User: Which surface of the target does this nanobody cover? The target is a Rid family hydrolase from Streptomyces.

Target sequence: MAADRRRPAGTHAPPVTVRGWDLPACRRGDLAGQVAQALRNAAVGLAGAGASFADVLRLTFYVTQWSPEKIGDFMAGVEAVAEEIGLGIPMPPASLIGVDCLFEPDVLVEVEATAMVD

Starting nanobody: EVQLVESGGGLVQAGGSLRLSCAASGFTISGTSPYWYRQAPGKEREWVAAILRSGSTLYADSVKGRFTISRDNSKNTVYLQMNSLKPEDTAVYYCNVKKWRGLEVFNDYWGQGTQVTVSS

Structure prediction before any mutation:
Amino acid sequence: MAADRRRPAGTHAPPVTVRGWDLPACRRGDLAGQVAQALRNAAVGLAGAGASFADVLRLTFYVTQWSPEKIGDFMAGVEAVAEEIGLGIPMPPASLIGVDCLFEPDVLVEVEATAMVD
Amino acid sequence: EVQLVESGGGLVQAGGSLRLSCAASGFTISGTSPYWYRQAPGKEREWVAAILRSGSTLYADSVKGRFTISRDNSKNTVYLQMNSLKPEDTAVYYCNVKKWRGLEVFNDYWGQGTQVTVSS
Repeated sequence: MAADRRRPAGTHAPPVTVRGWDLPACRRGDLAGQVAQALRNAAVGLAGAGASFADVLRLTFYVTQWSPEKIGDFMAGVEAVAEEIGLGIPMPPASLIGVDCLFEPDVLVEVEATAMVD
Repeated sequence: EVQLVESGGGLVQAGGSLRLSCAASGFTISGTSPYWYRQAPGKEREWVAAILRSGSTLYADSVKGRFTISRDNSKNTVYLQMNSLKPEDTAVYYCNVKKWRGLEVFNDYWGQGTQVTVSS
């Protein structure tokens, strides 16, 4: 592909955002397991867009029925999958937002990952 | 003072078993999610297992079905039962507890480690 000089300096393709969550059918219902699977599914979405967690600029987690004592369980799920998917610890800038529910009653976490792809 | 002390390591033949212990002092493990990690010579430290506040457990794929993490809150101790050991399991095993502030580690406590050597 020839270089496209019509792109002004400093213009980039828009960032990509992917989402991940675990399906309920085989789920044990624990937060850590769903966090790990949500991140694996986000990794698949990133790869489909030509990115990886190394390209991620921020993460947003939506967690149902959040309370501070769940942080250890949440981060155990992150730790369990981090090496597998190439997610650094500490994570990119991240927010965790407690919600009442997600799109299905037994979905405990949804992750959004926003990445910059050159 | 906060301390984690691992014990139970040693030399064992392939197919054998060991039980590791991690005794905690200076804090109560029941409110935490303890981890086991291991580090083989020349390799990076890798996560092995976690036990959640709920009692649910997580395992690395390489040890799933062979290792069991457990906790005895009355003894403030975490265990790793290792069965069907393989030479690839040879490593220094570390107990770890993290304290979080938001999504960042506030305090990160490690034991000194216990050597596990699995001979063929």

Reply: Mainly a helical stretch from target E69 to A80, where acidic D73 and E79 sit among small and hydrophobic residues. CDR2 also reaches target A32, and CDR3 reaches M91 and the strand A94 to L96. Numbering is sequential along each chain, not an antibody scheme. Nothing here is measured in a lab: every structure is computed, and every outcome comes from a model's assessment of the interface.

User: Binder L58, in CDR2, rests on target A76, and W100, in CDR3, on target I71 and M75. Tell me whether L58->S/W100->F affects binding.

Reply: It seems to: predicted binding weakens sharply. The model cannot place this variant reliably. Both side chains shrink, probably costing hydrophobic contact, but their effects cannot be separated.

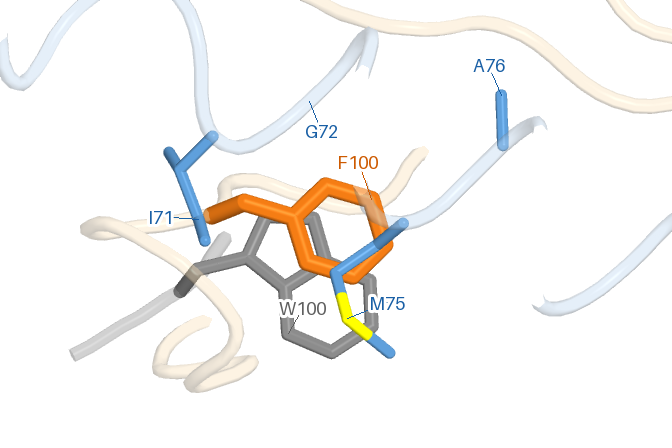
W100->F, with the variant overlaid on the earlier pose, near target I71, G72, M75 and A76 (old side chain gray, new orange, target blue). Only one of the repeated predictions is pictured each time, with dashes for its possible hydrogen bonds; some don't hold up in repeat predictions, and the text doesn't count them.

User: Binder L52, in CDR2, lies against target A32 and D73, while G102, in CDR3, grazes target I71. Would L52->K/G102->N hurt the binder's grip?

Reply: Yes, it is predicted to weaken greatly, and no dependable pose emerges. Lysine may fit poorly against alanine, or the loop may need glycine's flexibility.

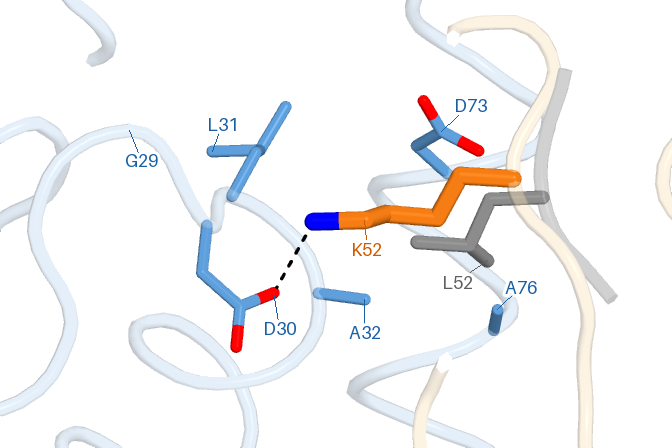
L52->K beside target D30, A32, D73 and A76.

User: Binder S33, in CDR1, touches target G72 and hydrogen-bonds to D73, which S54, in CDR2, just brushes. Is it true that S33->F/S54->R would leave binding unaffected?

Reply: No, predicted binding drops. The pose is uncertain, but phenylalanine cannot supply serine's side-chain hydrogen bond, and both replacements may be too bulky.

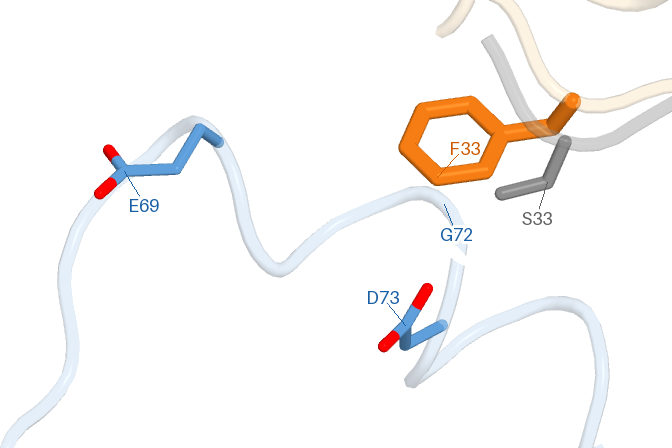
S33->F beside target E69, G72 and D73.

User: Does W100->Y alone, at the binder's contact with target I71 and M75, impair binding?

Reply: No, it improves predicted binding, and this variant becomes the current lead. Tyrosine meets the same residues. Its smaller ring may fit better, though the contacts alone don't explain the gain.

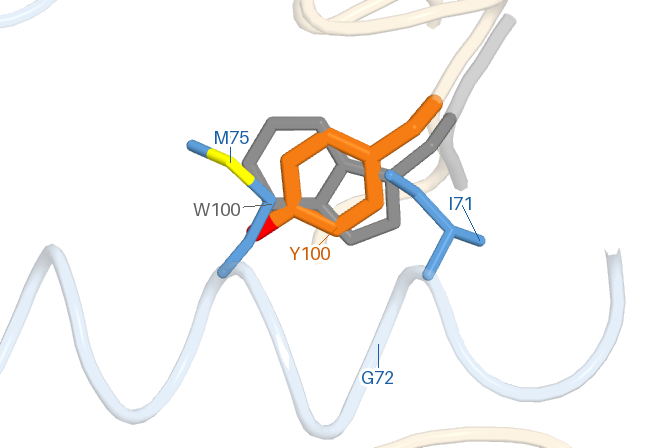
W100->Y beside target I71, G72 and M75.

User: Binder Y35, in CDR1, lies on target A76 and E79 and hydrogen-bonds to the A76 backbone. Claim: Y35->D and the current lead bind about equally. True or false?

Reply: False; the variant is predicted to bind worse. Aspartate gives up those contacts and puts a negative charge near E79, and binder L103 loses target M91. Repulsion and lost packing probably outweigh new salt bridges from binder R53 to D73 and binder K98 to E79.

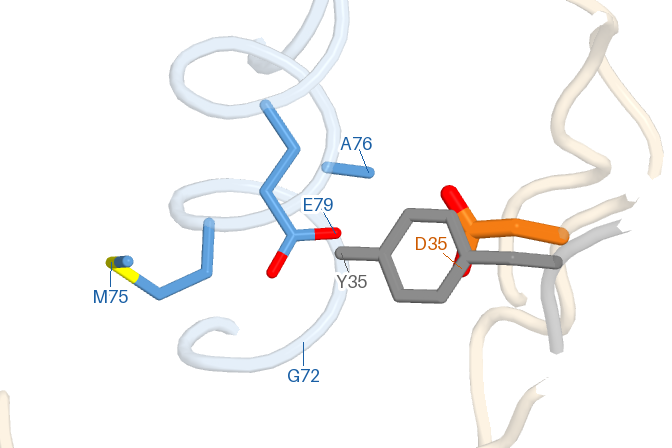
Y35->D beside target G72, M75, A76 and E79.

User: Binder K98, in CDR3, only skims target E79. Tell me whether K98->H affects binding.

Reply: It seems to: modelled binding falls steeply, with no trustworthy pose. Histidine is shorter and mostly neutral, so a long positive side chain near E79 may matter more than the light contact suggests.

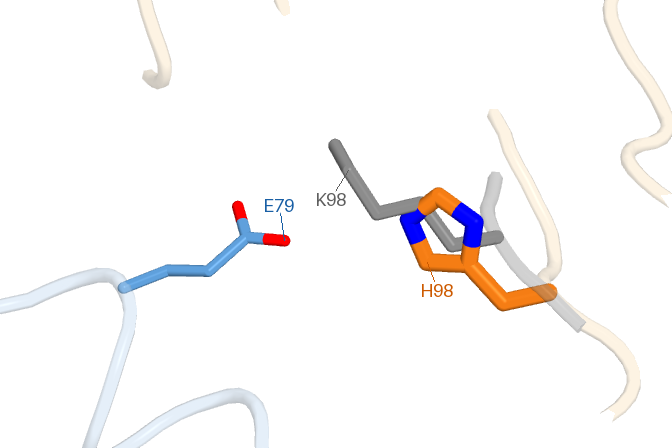
K98->H beside target E79.

User: Binder Y100 covers target I71 and M75, and L103, also in CDR3, nestles among target F74, M91, A94, S95 and L96. Would Y100->L/L103->F hurt the grip?

Reply: Yes, the predicted loss is large, and the complex is unresolved. Leucine may cover less than tyrosine's ring, or phenylalanine may crowd the pocket.

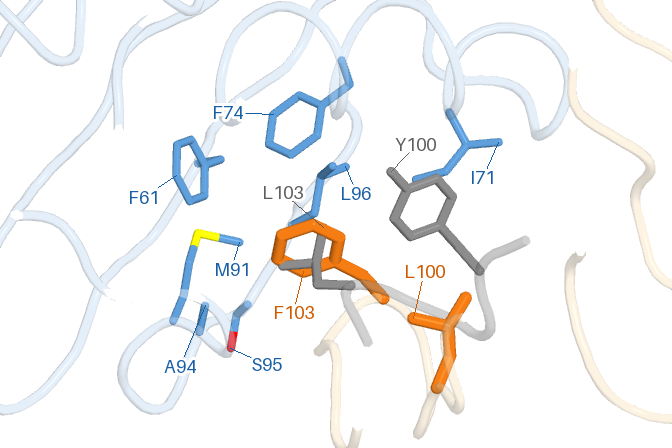
Y100->L/L103->F among target F61, I71, F74, M91 and A94 to L96.

User: Binder S33 bonds to target D73 and the G72 and D73 backbone, and Y35 lies over target A76 and E79. Is it true that S33->Q/Y35->K would leave binding unaffected?

Reply: No, predicted binding rises, making this the current lead. Q33 keeps a hydrogen bond to D73 while lying along G72, D73 and A76. K35 still meets A76 and forms a salt bridge with E79, as does binder K98. Binder L58 loosens from A76, and L103 from target M91. Longer reach and complementary charge plausibly help, though the credit cannot be divided.

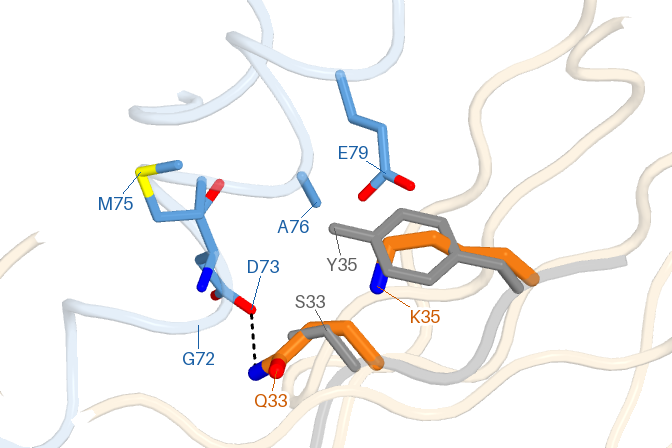
S33->Q/Y35->K beside target G72, D73, M75, A76 and E79.

User: Binder F106, in CDR3, has no lasting contact with the target. Does F106->P impair binding?

Reply: Yes, predicted binding is impaired. Proline makes no steady contact either, although binder V105 now meets target P90. The effect is probably indirect, with proline reshaping the loop.

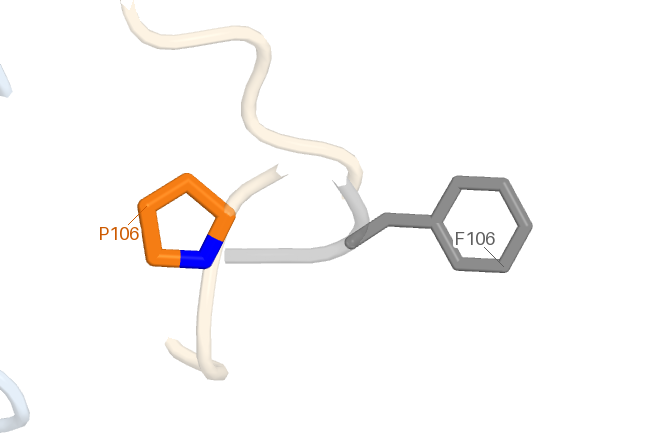
F106->P, with no target residue close enough to draw.

User: Binder S56, in CDR2, grazes target D30, and E104, in CDR3, has no stable contact. Claim: S56->G/E104->D and the current lead bind about equally. True or false?

Reply: False; the variant is predicted to bind better and becomes the current lead. Neither new residue adds a contact, but binder S54 now hydrogen-bonds to target D73 through backbone and side chain, and L103 regains target M91. Either mutation may help its loop settle.

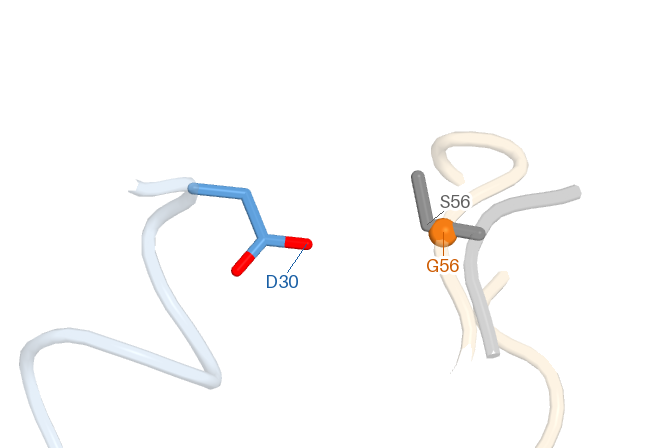
S56->G beside target D30.

User: Binder Y100 now sits against target I71, G72 and M75. Tell me whether going back with Y100->W affects binding.

Reply: It seems to: predicted binding weakens markedly. Tryptophan keeps M75 but leaves I71 and G72 for target I89 and E79, hydrogen-bonding to the latter. Binder Q33 loses D73, and K35 loses A76. In this background, the larger ring apparently disturbs the CDR1 contacts.

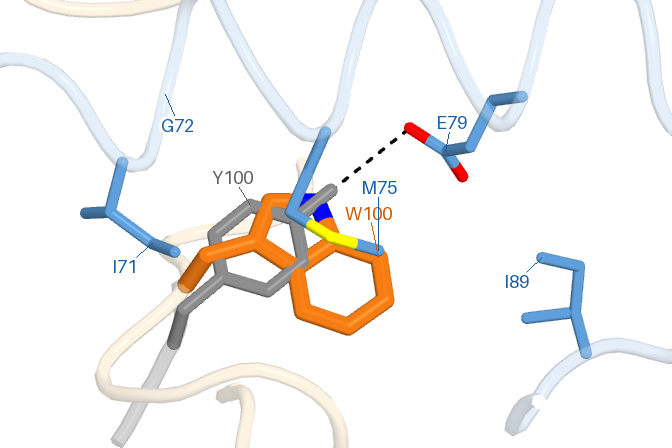
Y100->W beside target I71, G72, M75, E79 and I89.

User: Binder Q33 spans target G72, D73 and A76, bonding to D73, and G56 brushes target D30. Would Q33->S/G56->T hurt the grip?

Reply: Yes, severely, according to the prediction. Serine keeps a D73 bond but not the packing, and threonine still only brushes D30. Binder R53 gains a bond to the target E69 backbone, but S54 loses its D73 bonds and Y37 its packing against E79. Shortening residue 33 or stiffening CDR2 could be responsible.

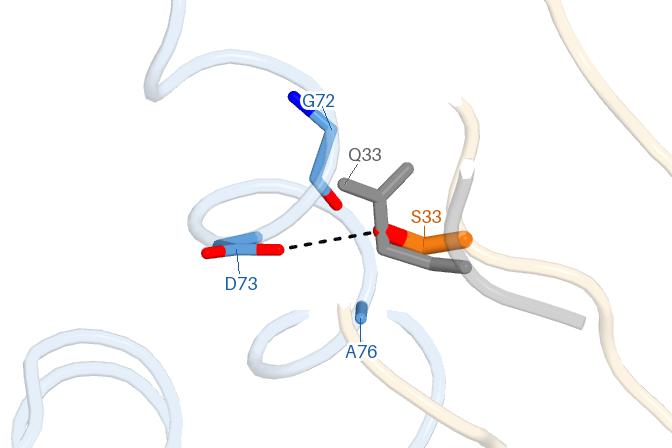
Q33->S beside target G72, D73 and A76.

User: Binder K98 now forms a salt bridge with target E79, and Y100 covers target I71, G72 and M75. Is it true that K98->H/Y100->S would leave binding unaffected?

Reply: No, predicted binding drops heavily, leaving no credible pose. K98->H was already costly alone, and removing the ring probably adds to the damage.

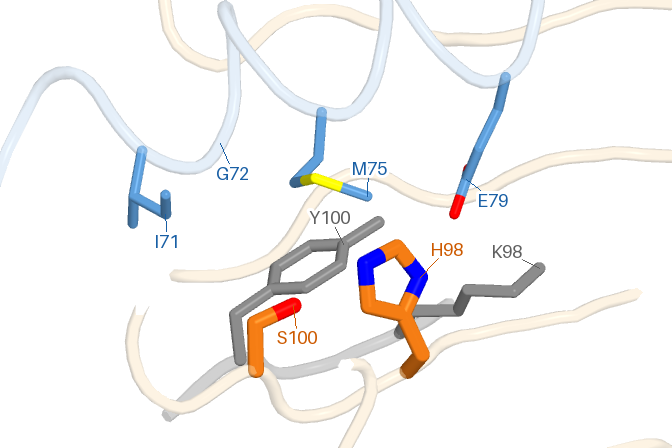
K98->H/Y100->S beside target I71, G72, M75 and E79.

User: Take binder Q33, on target G72, D73 and A76, and G56, near target D30. Does Q33->L/G56->Q impair binding?

Reply: Yes, predicted binding is badly impaired. Leucine cannot hydrogen-bond to D73 and hardly reaches G72 or A76. Binder K35 loses A76, and Y37 loses E79. New hydrogen bonds from binder Q56 to D30 and Y100 to E79 apparently cannot compensate.

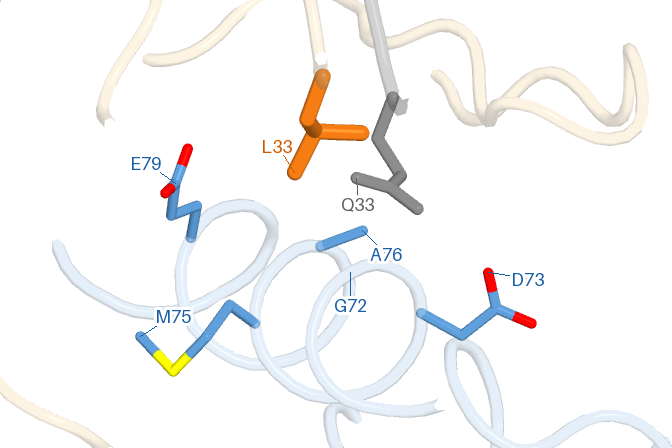
Q33->L beside target G72, D73, M75, A76 and E79.

User: Binder L52 contacts target A32 and D73, and Y100 contacts target I71, G72 and M75. Claim: L52->K/Y100->L and the current lead bind about equally. True or false?

Reply: False; predicted binding is far worse, and the placement is unreliable. Each mutation appeared in an earlier unfavorable pair, but neither is isolated. Both plausibly spoil nonpolar packing.

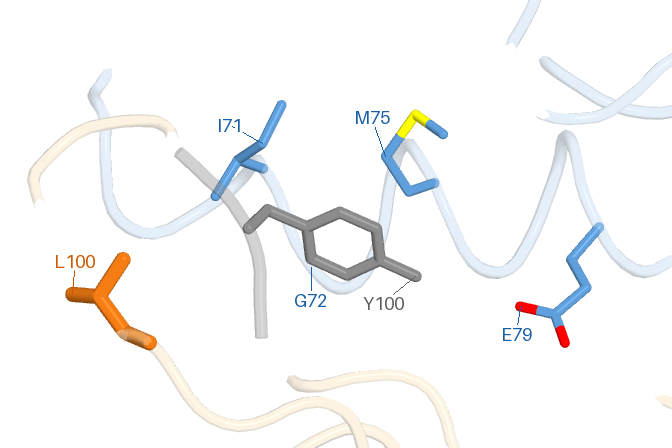
Y100->L, with the variant overlaid on the earlier pose, near target I71, G72, M75 and E79.

User: Binder S54 hydrogen-bonds to target D73, and L58 lightly touches target A32, G33, A76, G77 and A80. Tell me whether S54->D/L58->V affects binding.

Reply: It seems to: predicted binding weakens. Aspartate makes no steady contact, and valine grazes only A32 and A80. Swapping a hydrogen-bond donor for an acid beside D73 is a likely cost, though valine may contribute.

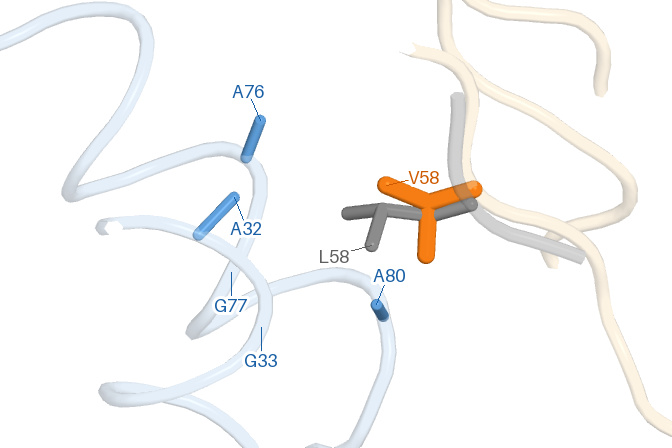
L58->V beside target A32, G33, A76, G77 and A80.

User: Binder L52 rests on target A32 and D73, with L58 loosely over the small residues nearby. Would L52->F/L58->F hurt the grip?

Reply: Yes, it is expected to weaken. F52 keeps A32 but trades D73 for A76, while F58 meets target R28, A36, R40 and A80. The added contact brings no gain, perhaps because the rings alter how CDR2 sits.

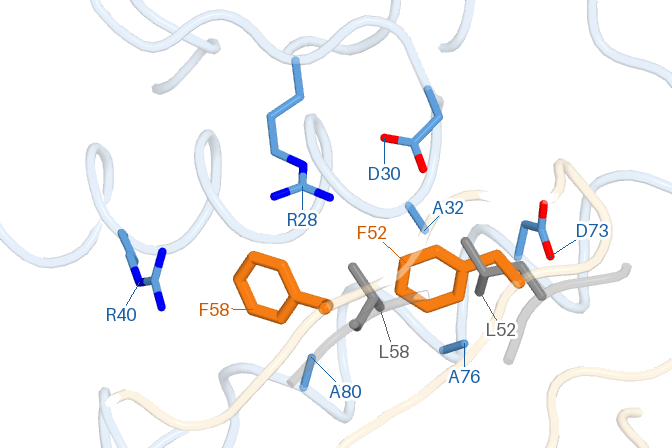
L52->F/L58->F among target R28, D30, A32, R40, D73, A76 and A80.

User: Binder Q33 again holds target G72, D73 and A76, and G56 skims target D30. Is it true that Q33->S/G56->L would leave binding unaffected?

Reply: No, computed binding drops sharply. Serine retains only its D73 bond, and leucine leans on D30. Binder R53 gains a D73 salt bridge and a bond to the target E69 backbone, yet S54 loses D73 and Y37 loosens from E79. This echoes Q33->S/G56->T, suggesting that glutamine, glycine or both support those contacts.

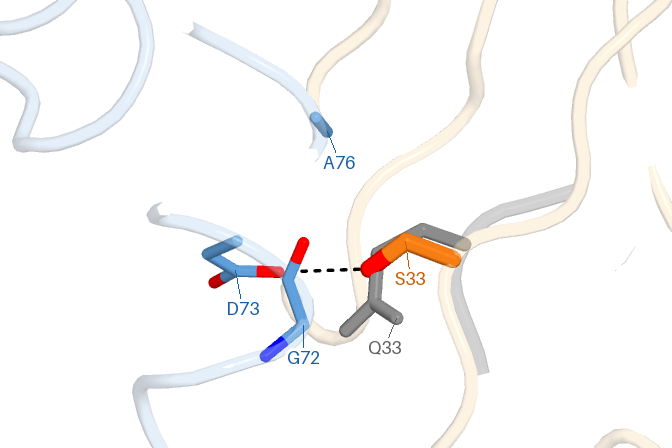
Q33->S beside target G72, D73 and A76.

User: Binder Q33 lies along target G72, D73 and A76, and K35 touches A76 and pairs with E79. Does Q33->T/K35->Q impair binding?

Reply: Yes, predicted binding is impaired. Threonine still touches G72 and bonds to D73, but glutamine scarcely reaches A76 or E79. Binder L58 regains A76, while K98 loses its E79 salt bridge and Y37 its packing there. Lost charge pairing is a plausible cause, alongside the shorter residue 33.

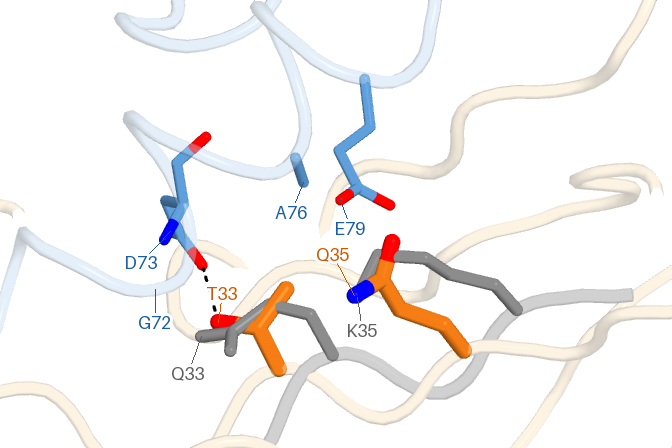
Q33->T/K35->Q beside target G72, D73, A76 and E79.

User: Which design comes out best overall?

Reply: The one carrying S33->Q/Y35->K/S56->G/W100->Y/E104->D. It is predicted to bind far better than the starting nanobody, with a confidently modelled interface.

Final sequence: EVQLVESGGGLVQAGGSLRLSCAASGFTISGTQPKWYRQAPGKEREWVAAILRSGGTLYADSVKGRFTISRDNSKNTVYLQMNSLKPEDTAVYYCNVKKYRGLDVFNDYWGQGTQVTVSS

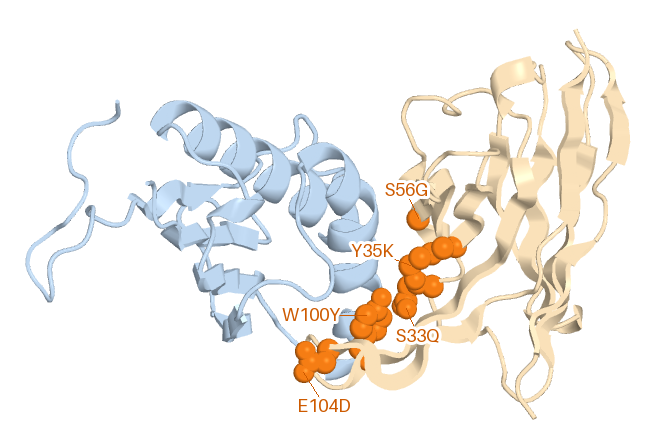
The whole final complex, with the target pale blue, the binder pale orange and the side chains that differ from the start as orange spheres.

User: What does this target want from a binder?

Reply: The predictions favor partners for its acidic residues, flanked by well-fitted hydrophobic groups. Target D73 takes hydrogen bonds from binder Q33, S54 and the R53 backbone. Target E79 takes salt bridges from binder K35 and K98 and a hydrogen bond from framework Y37. Over target I71, G72 and M75, tyrosine is preferred at binder position 100.

Binder L103 fills the pocket by target F74, M91 and A94 to L96, L52 covers target A32, and W47 covers target A80. These contacts look worth keeping, though none is tested alone. G56 and D104 are favored as a pair, probably through loop shape.

In the binder, the predictions argue against aspartate at 35, histidine at 98, tryptophan at 100 and proline at 106. Less certainly, since the evidence comes from paired mutations, they disfavor an acid at 54, nonpolar or short residues at 33, nonaromatic residues at 100 and bulkier side chains in CDR2.